# Mutating a minibinder against a DUF3108 domain-containing protein

The surface covered by the binder lay on a DUF3108 domain-containing protein from Bacteroidota, where strands, loops and a stretch of helix brought together hydrophobic, polar and charged side chains.

Target sequence, possibly a single domain: MRKLSLFLLFSSGLLFANAQLVEVETGGWTTIGKINRLGTTIAKMEYKTNGADTVYSLLMKDFTKQQEPNYFSISFSGTGNSFARFYTLFKSFFISENKSKNYMKTFRLGEYVINLQHTALIGAKAVRLSTRESYINLSEKDIDRIFGYR

Starting binder, 86 residues: QSPLQAYLQARAKQLIQEIKQYYRAIKAFVKKHGGMSPEDRQLLQIIYHFAGDQVDEDVTEDDVKFLKKVAKVAKQLLEKLIKEKQ

Computed backbone of the complex, before any changes:
């Protein structure tokens, strides 16, 4: 029952003085990396902090369909070092020990079941990321850009 | 930046513009004449993937060779579609 009183105290603080004015970011999302093609976003990774928690959102163009806008997204918590573990799973497809066409990874990220498998983009190595109804193909450079390392 | 790197960046930019031009031509052709096989649609999606709006700072000779291959595949797809409608 005291949470309402604490909320009113915080609201009163905002009204009390301009020196106590706290700017609240209304969008909240910060871009980590993105890929554009022909003025269109192909993939974008963003994060948002909610107190101590970080939430990531990866937006991707859906390669199952040609019409625009046709996108799918994966949202996941940063707990358990999930961002770095996701990146490591992606990058594992580009080390020599994992060249077999049968090499694939299936895992849960947030509420999504994600499948990664080898593919080729006009003879170049790539990774196909699939969800239940959608997929995208990403080169190693694409993955690095999405994760903000390129 | 080395003169080689500047050359590779310029070449990559030129090739990406060629890929964009072929992509636009294919889209316009299909809009006007209809029909594209599922296999050709998938290939067009792959070509679109390489129609980037920016050129990397670390372009390699292998990157340029690959972009040449993509541009050639895009040209061949356009030529195939034109031939199939005749």
């Amino acid at each position: 029952m005291r949470k309402l009183s604490l909320f009113l105290l915080f609201s009163s603080g905002l009204l009390f003085a301009n020196a106590q004015l706290v700017e609240v970011e209304t969008g909240g999302w910060t871009t980590i990396g993105k890929i554009n093609r022909l003025g269109t976003t192909i993939a974008k990774m963003e994060y948002k902090t909610n107190g101590a928690d970080t939430v990531y959102s990866l937006l991707m163009k859906d390669f199952t369909k040609q019409q625009e806008p046709n996108y799918f997204s994966i949202s996941f918590s940063g707990t358990g070092n999930s961002f770095a573990r996701f990146y490591t799973l992606f990058k594992s497809f580009f080390i020599s020990e994992n060249k077999s066409k049968n090499y694939m990874k299936t895992f849960r990220l947030g509420e999504y079941v994600i499948n990664l498998q080898h593919t080729a983009l006009i003879g170049a190595k790539a990774v196909r990321l699939s969800t239940r109804e959608s997929y995208i193909n990403l080169s190693e450079k694409d993955i690095d850009r999405i994760f903000g390392y390129r | 930046q080395s003169p080689l790197q500047a050359y590779l960046q310029a070449r990559a930019k030129q090739l990406i513009q060629e890929i964009k031009q072929y992509y636009r031509a294919i889209k316009a052709f299909v809009k006007k004449h209809g029909g594209m096989s599922p296999e050709d649609r998938q290939l067009l999606q792959i070509i679109y993937h390489f129609a980037g709006d920016q050129v990397d700072e670390d372009v390699t000779e292998d990157d340029v060779k690959f972009l040449k291959k993509v541009a050639k595949v895009a040209k061949q797809l356009l030529e195939k579609l034109i031939k199939e409608k005749q």

Every structure, gain, loss or tie described here was a computational estimate, not a measurement. Each design was compared with its parent, the best design up to that point. The first parent could not be placed reliably on the target.

Design 1. With D53N in the binder's loop after helix 2, and F66V and K69L in helix 3, the design ranked lower. Two charges and an aromatic ring were gone, but the binder's placement stayed uncertain, leaving no contacts to explain the result.

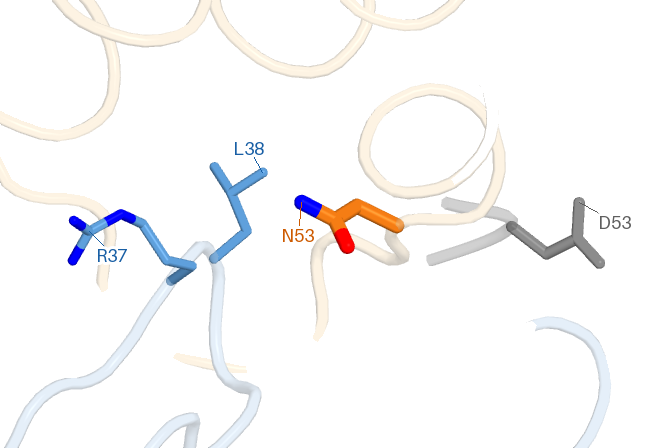
D53N near target Arg37 and Leu38, with the old binder overlaid on the new pose; close-ups show old side chains gray, new ones orange and target residues blue. These views use one predicted model apiece and draw its polar contacts as dashes; a bond that most other predictions lack is treated as absent in the text.

Design 2. I46L in helix 2, A51F in the loop and F66Y in helix 3 underperformed in silico. All three side chains remained largely hydrophobic, and no dependable binding mode emerged.

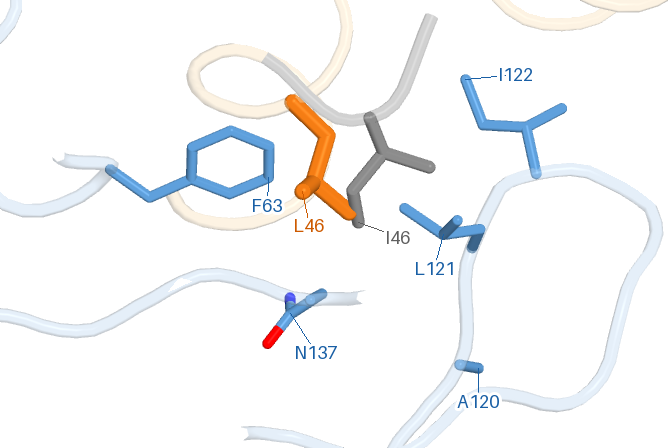
I46L near target Leu121 and Ile122.

Design 3. Q45H and Y48L in helix 2, with V70Y in helix 3, ranked lower. Ring-bearing side chains were redistributed between the helices, but the position of the binder remained unresolved.

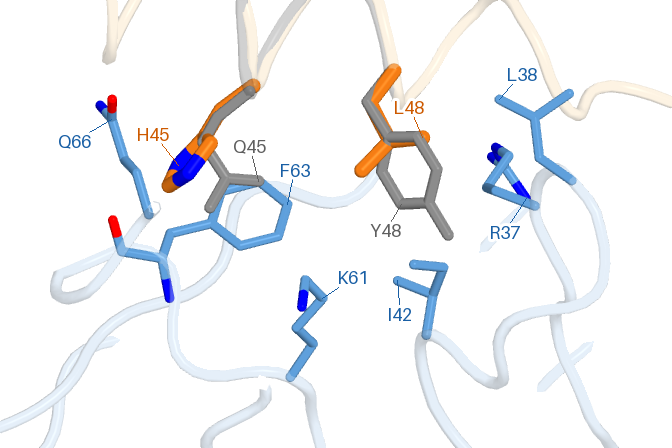
Y48L and Q45H near target Arg37, Leu38 and Phe63, with the old binder overlaid.

Design 4. H49F, F50N and A51K, where helix 2 entered the loop, underperformed in silico. The phenyl ring moved back one position and a positive charge was added, again without trustworthy contacts to interpret.

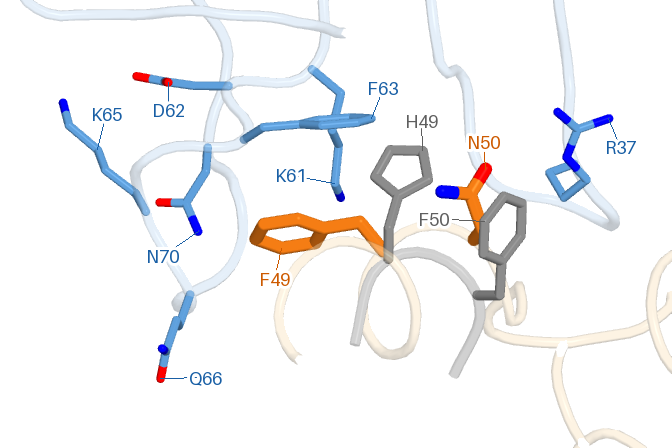
H49F and F50N near target Arg37, Phe63 and Gln66, with the old binder overlaid.

Design 5. With R41Q and I46Q in helix 2 and F66Q in helix 3, the modelled interface improved greatly, and this became the parent. The binder now had a defined position. Its Gln46 lay against target Leu121 and Ile122 and hydrogen-bonded to the Ile122 backbone, while its Gln66 bonded to the backbone of target Ile122 and Gly123. Binder Gln41 only grazed target Gln66. Glutamine can satisfy exposed peptide groups as isoleucine and phenylalanine cannot, a plausible explanation, although no mutation was tested alone.

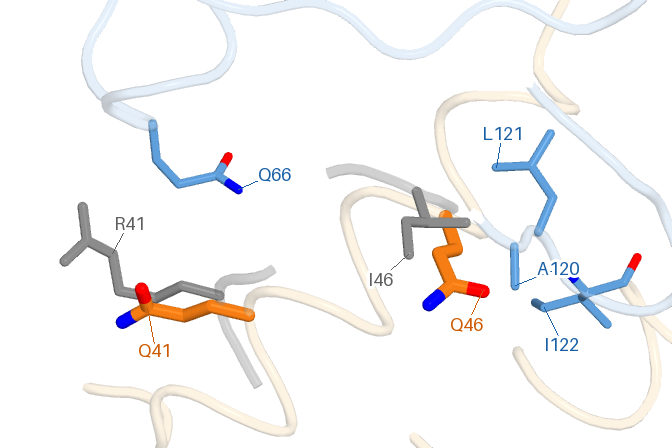
I46Q and R41Q with target Gln66, Leu121 and Ile122.

Design 6. Q41M, Y48S and H49F, all in helix 2, ranked far lower. Binder Tyr48 had rested against target Arg37, Leu38, Ile42 and Phe63, whereas serine scarcely reached Arg37. Binder Phe49 kept a backbone bond but lacked histidine's side-chain hydrogen bonds to target Arg37 and Asp142. Backbone pairing between the binder loop and target Asn36 and Leu38 also disappeared.

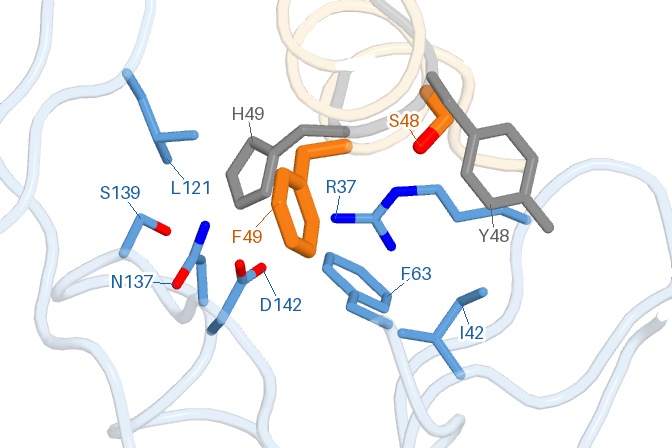
H49F and Y48S with target Arg37, Ile42, Phe63 and Asp142.

Design 7. Q5K in helix 1, F50Y in helix 2 and Q54E in the loop outperformed the parent in silico and were carried forward. Binder Tyr50 kept the ring contact with target Leu121 and added a hydrogen bond to its backbone, as did binder Gln66. Neither Lys5 nor Glu54 of the binder made a lasting contact, so the new hydroxyl was the likeliest contributor, though it was not isolated.

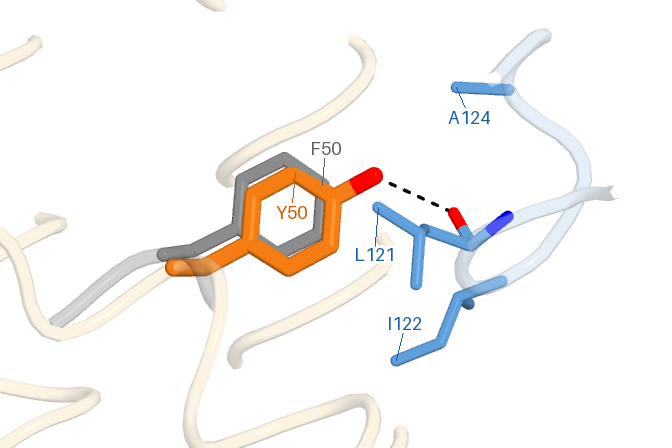
F50Y with target Leu121, Ile122 and Ala124.

Design 8. The modelled interface deteriorated sharply with Q45R in helix 2 and D63K and K69L in helix 3. Binder Arg45 still touched target Phe63 but traded glutamine's bond to that backbone for one to target Gln66. Reversing the charge at binder position 63 removed a salt bridge to target Lys141, and a new one from binder Asp53 apparently did not compensate. Binder Leu69 met target Ile122 as lysine had.

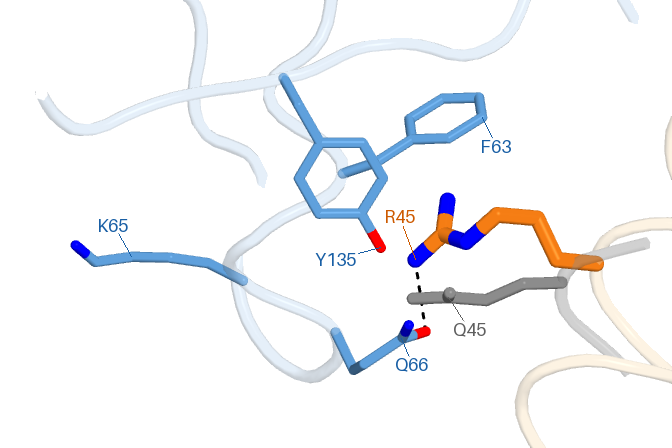
Q45R with target Phe63, Gln66 and Tyr135.

Design 9. H49M in helix 2, with A51G and D56G in the loop, ranked much lower. The binder shifted, and its Met49 met target Phe63 and Gln66 instead of Arg37 and Leu121. Binder Gly51 lost alanine's contacts with target Leu38, while Gly56 gave up salt bridges to target Lys141, Arg145 and Arg150. Two added glycines may also have loosened the loop.

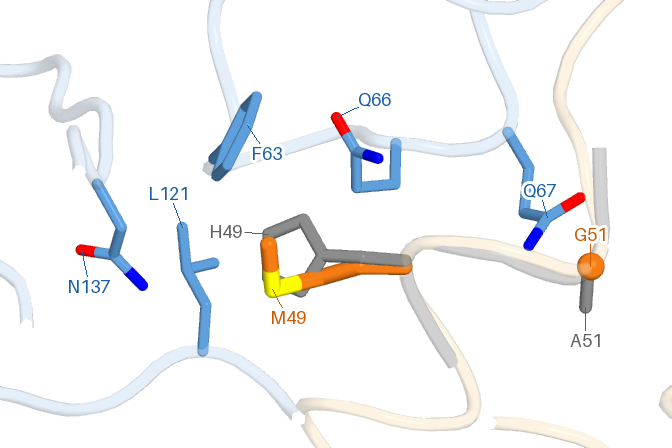
H49M and A51G near target Phe63, Gln66 and Leu121, with the old binder overlaid.

Design 10. Q41E, Q45Y and Y50F in helix 2 underperformed in silico. Binder Tyr45 lay against target Phe63 without bonding to its backbone, and position 41 remained peripheral. Returning to phenylalanine at binder position 50 removed both hydrogen bonds to target Leu121 gained in design 7, consistent with a useful role for the hydroxyl.

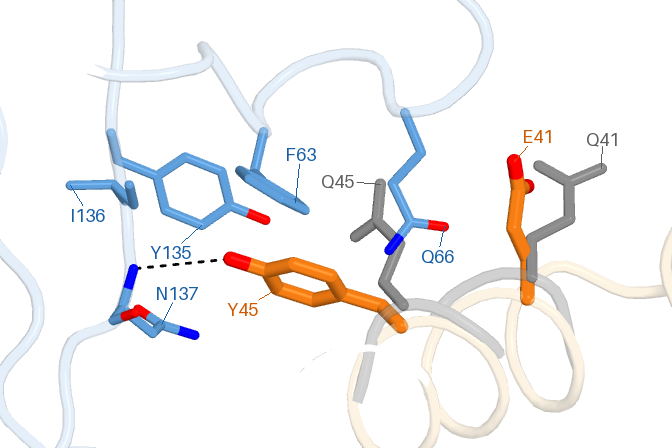
Q45Y and Q41E with target Phe63, Gln66 and Tyr135.

Design 11. With Q45D in helix 2 and G52A and D53L in the loop, the design ranked far lower. The binder sat differently, and its shorter Asp45 no longer reached target Phe63. Binder Asp53 had bonded to the backbone of target Asn36, Leu38 and Gly39, whereas leucine made only a nonpolar contact with Leu38. Losing this polar anchor may have helped displace the binder.

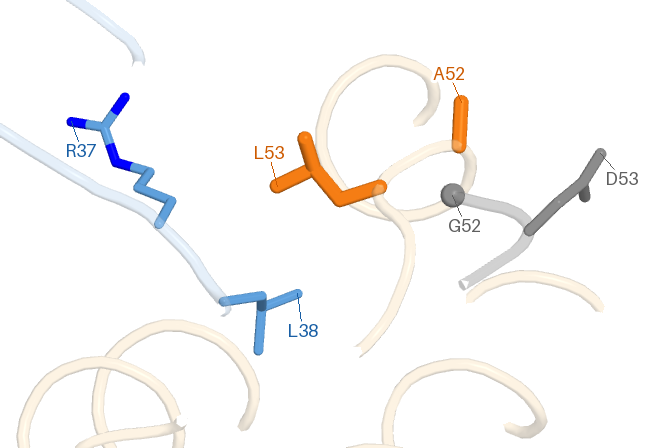
D53L and G52A near target Arg37 and Leu38, with the old binder overlaid.

Design 12. The modelled interface improved with I16T and K31E in helix 1 and V59A in the loop, giving a new parent. Of these binder residues, only Ala59 even brushed the target, at Lys141. Elsewhere, binder Leu43 met target Ile122, and binder Glu54 settled against target Ile35 and bonded to the Asn36 backbone, while binder Asp56 lost its salt bridge to target Arg145. The mutated residues' own contacts did not explain the gain.

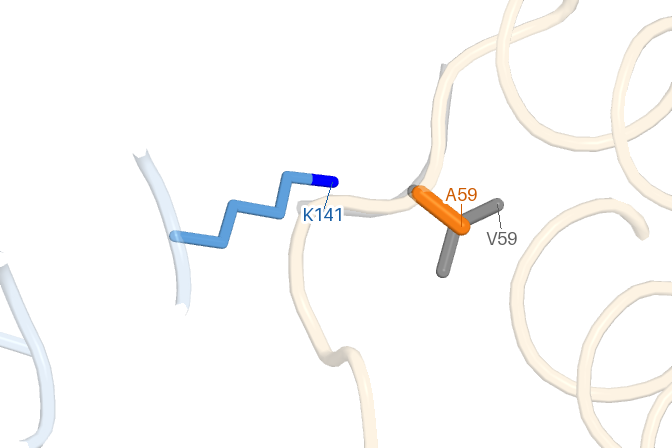
V59A with target Lys141.

Design 13. Y48W in helix 2, with D53E and D56E in the loop, ranked lower. Binder Trp48 covered much of the same patch but lost tyrosine's bond to the target Arg37 backbone. Binder Glu53 exchanged its backbone bonds for salt bridges to target Arg37 and Arg145, and approached the like-charged Asp142. Binder Glu56 kept aspartate's salt bridges and added another. Extra charge pairs apparently could not replace precise backbone bonding.

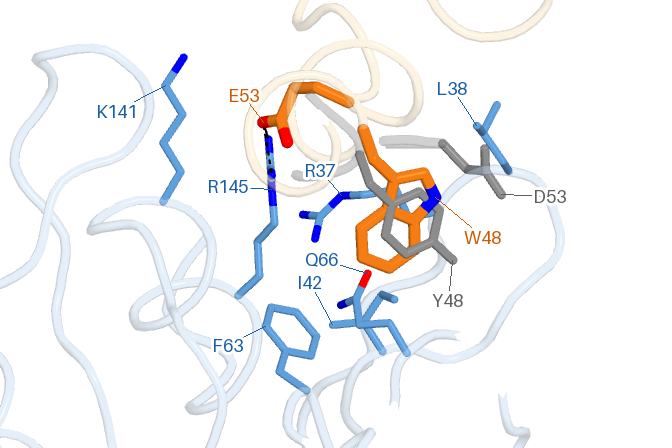
Y48W and D53E with target Arg37, Leu38, Phe63 and Arg145.

Design 14. K20T in helix 1, E54D in the loop and K69P in helix 3 underperformed heavily in silico. Binder Thr20 and Pro69 hardly reached target Leu38 and Ile122, respectively, which the long lysines had touched. Binder Asp54 lost glutamate's contacts with target Ile35 and Asn36. Proline, lacking a backbone NH, may also have distorted helix 3.

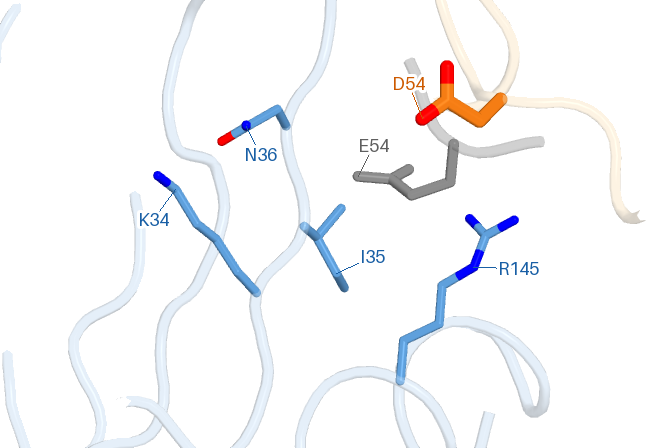
E54D with target Ile35, Asn36 and Arg145.

Design 15. E54L and A59F in the loop and D63H in helix 3 made the modelled interface deteriorate markedly. None of the new side chains held a target contact, so binder position 54 lost its bond to target Asn36 and position 63 its salt bridge to Lys141. Binder Glu57 paired with target Lys141 and Arg145, but that seemed insufficient.

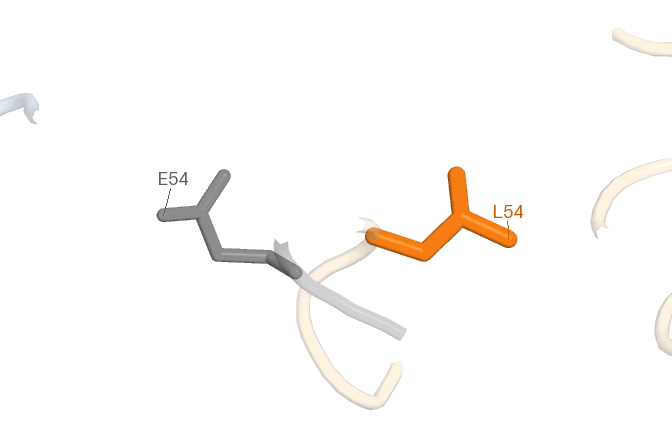
E54L with the old binder overlaid and no target residue near enough to draw.

Design 16. R24Y in helix 1, Y50L in helix 2 and V55P in the loop ranked much lower. Binder Leu50 kept contact with target Ile122 but lost both packing and hydrogen bonding with Leu121, and binder Tyr48 left target Arg37. Positions 24 and 55 had contributed little contact, although proline could have reshaped the loop.

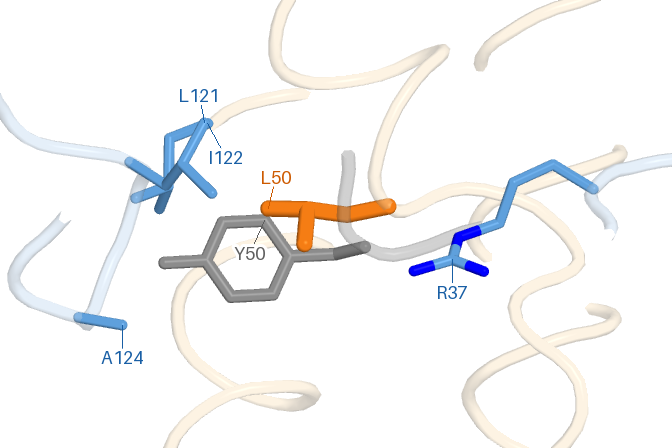
Y50L with target Leu121 and Ile122.

Design 17. With Y48I in helix 2, G52T in the loop and V73L in helix 3, the design underperformed by a wide margin in silico. Binder Ile48 retained only target Leu38 from tyrosine's broad footprint, and binder Gln45 lost hold of target Phe63. Positions 52 and 73 kept similar contacts, pointing to the missing ring as a probable cause.

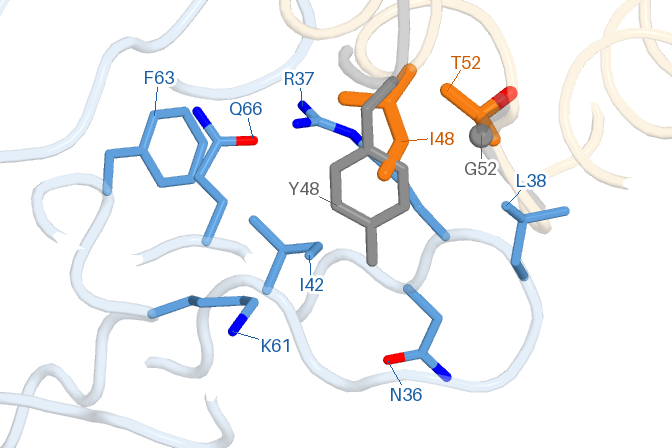
Y48I and G52T with target Arg37, Leu38, Ile42 and Phe63.

Design 18. D53S and D56Y in the loop, with D63E in helix 3, ranked far lower. Binder Glu63 preserved the salt bridge to target Lys141, but Ser53 and Tyr56 made no stable contacts. Backbone bonds to target Asn36, Leu38 and Gly39 vanished, along with the position 56 salt bridges, suggesting that the loop had come loose.

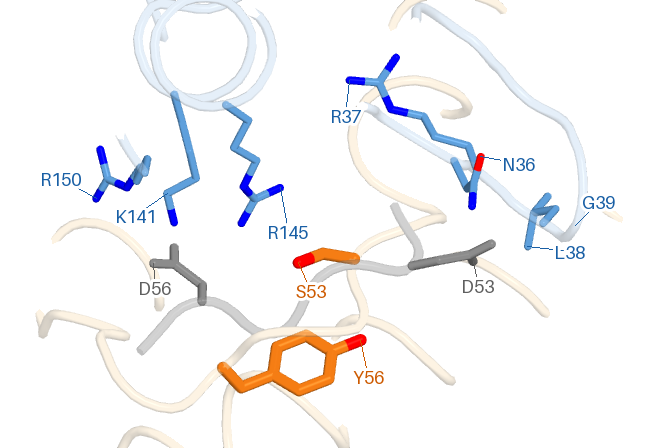
D53S and D56Y with target Asn36, Leu38, Lys141 and Arg150.

Design 19. The modelled interface deteriorated greatly with A51V in the loop and Q66K and V70E in helix 3. The binder adopted another orientation, its Val51 losing alanine's backbone pairing with target Leu38. Binder Lys66 lost glutamine's bonds to target Leu121 and Ile122 and sat near the like-charged Lys141. Binder Glu70 paired with target Arg37 instead of covering Ile122. Charges probably suited that hydrophobic loop poorly at these positions.

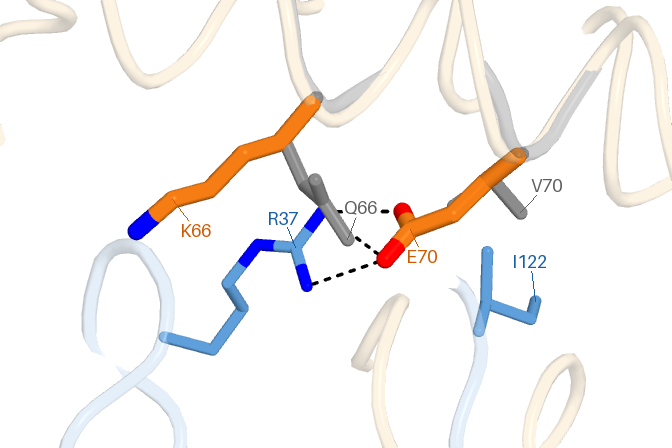
Q66K and V70E near target Arg37 and Ile122, with the old binder overlaid.

Design 12 was the best overall, ranking far higher than the start with a confidently predicted interface. It carried Q5K, I16T, K31E, R41Q, I46Q, F50Y, Q54E, V59A and F66Q.

Final binder: QSPLKAYLQARAKQLTQEIKQYYRAIKAFVEKHGGMSPEDQQLLQQIYHYAGDEVDEDATEDDVKQLKKVAKVAKQLLEKLIKEKQ

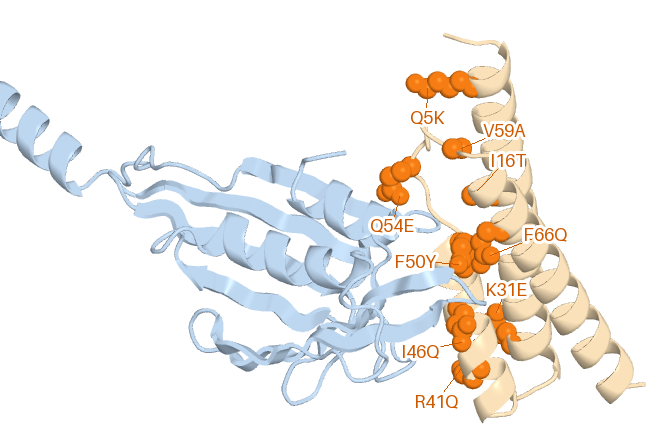
The final complex, with the target pale blue, the binder pale orange and side chains differing from the start as orange spheres.

Because mutations came in groups, the preferences at individual positions were inferences. Around target Leu121 and Ile122, the predictions favored side chains that could both pack and hydrogen-bond to exposed backbone: binder Gln46, Tyr50 and Gln66, surrounded by Leu43, Lys69, Val70 and Val73. Across target Arg37, Leu38 and Phe63, they favored the same dual character in binder Gln45, Tyr48 and His49, with Lys20 and Tyr23 flanking Leu38.

In the binder loop, the predictions favored a small Ala51 and a short, polar Asp53 for bonding along the target backbone from Asn36 to Gly39, supported by Glu54. Acidic residues at binder positions 56, 58 and 63 complemented target Lys141 and Arg150. The models argued against shrinking Tyr48, replacing the hydrogen-bonding side chains with purely hydrophobic ones, removing those acids, putting charges at 66 and 70, or trading backbone hydrogen bonds for extra salt bridges.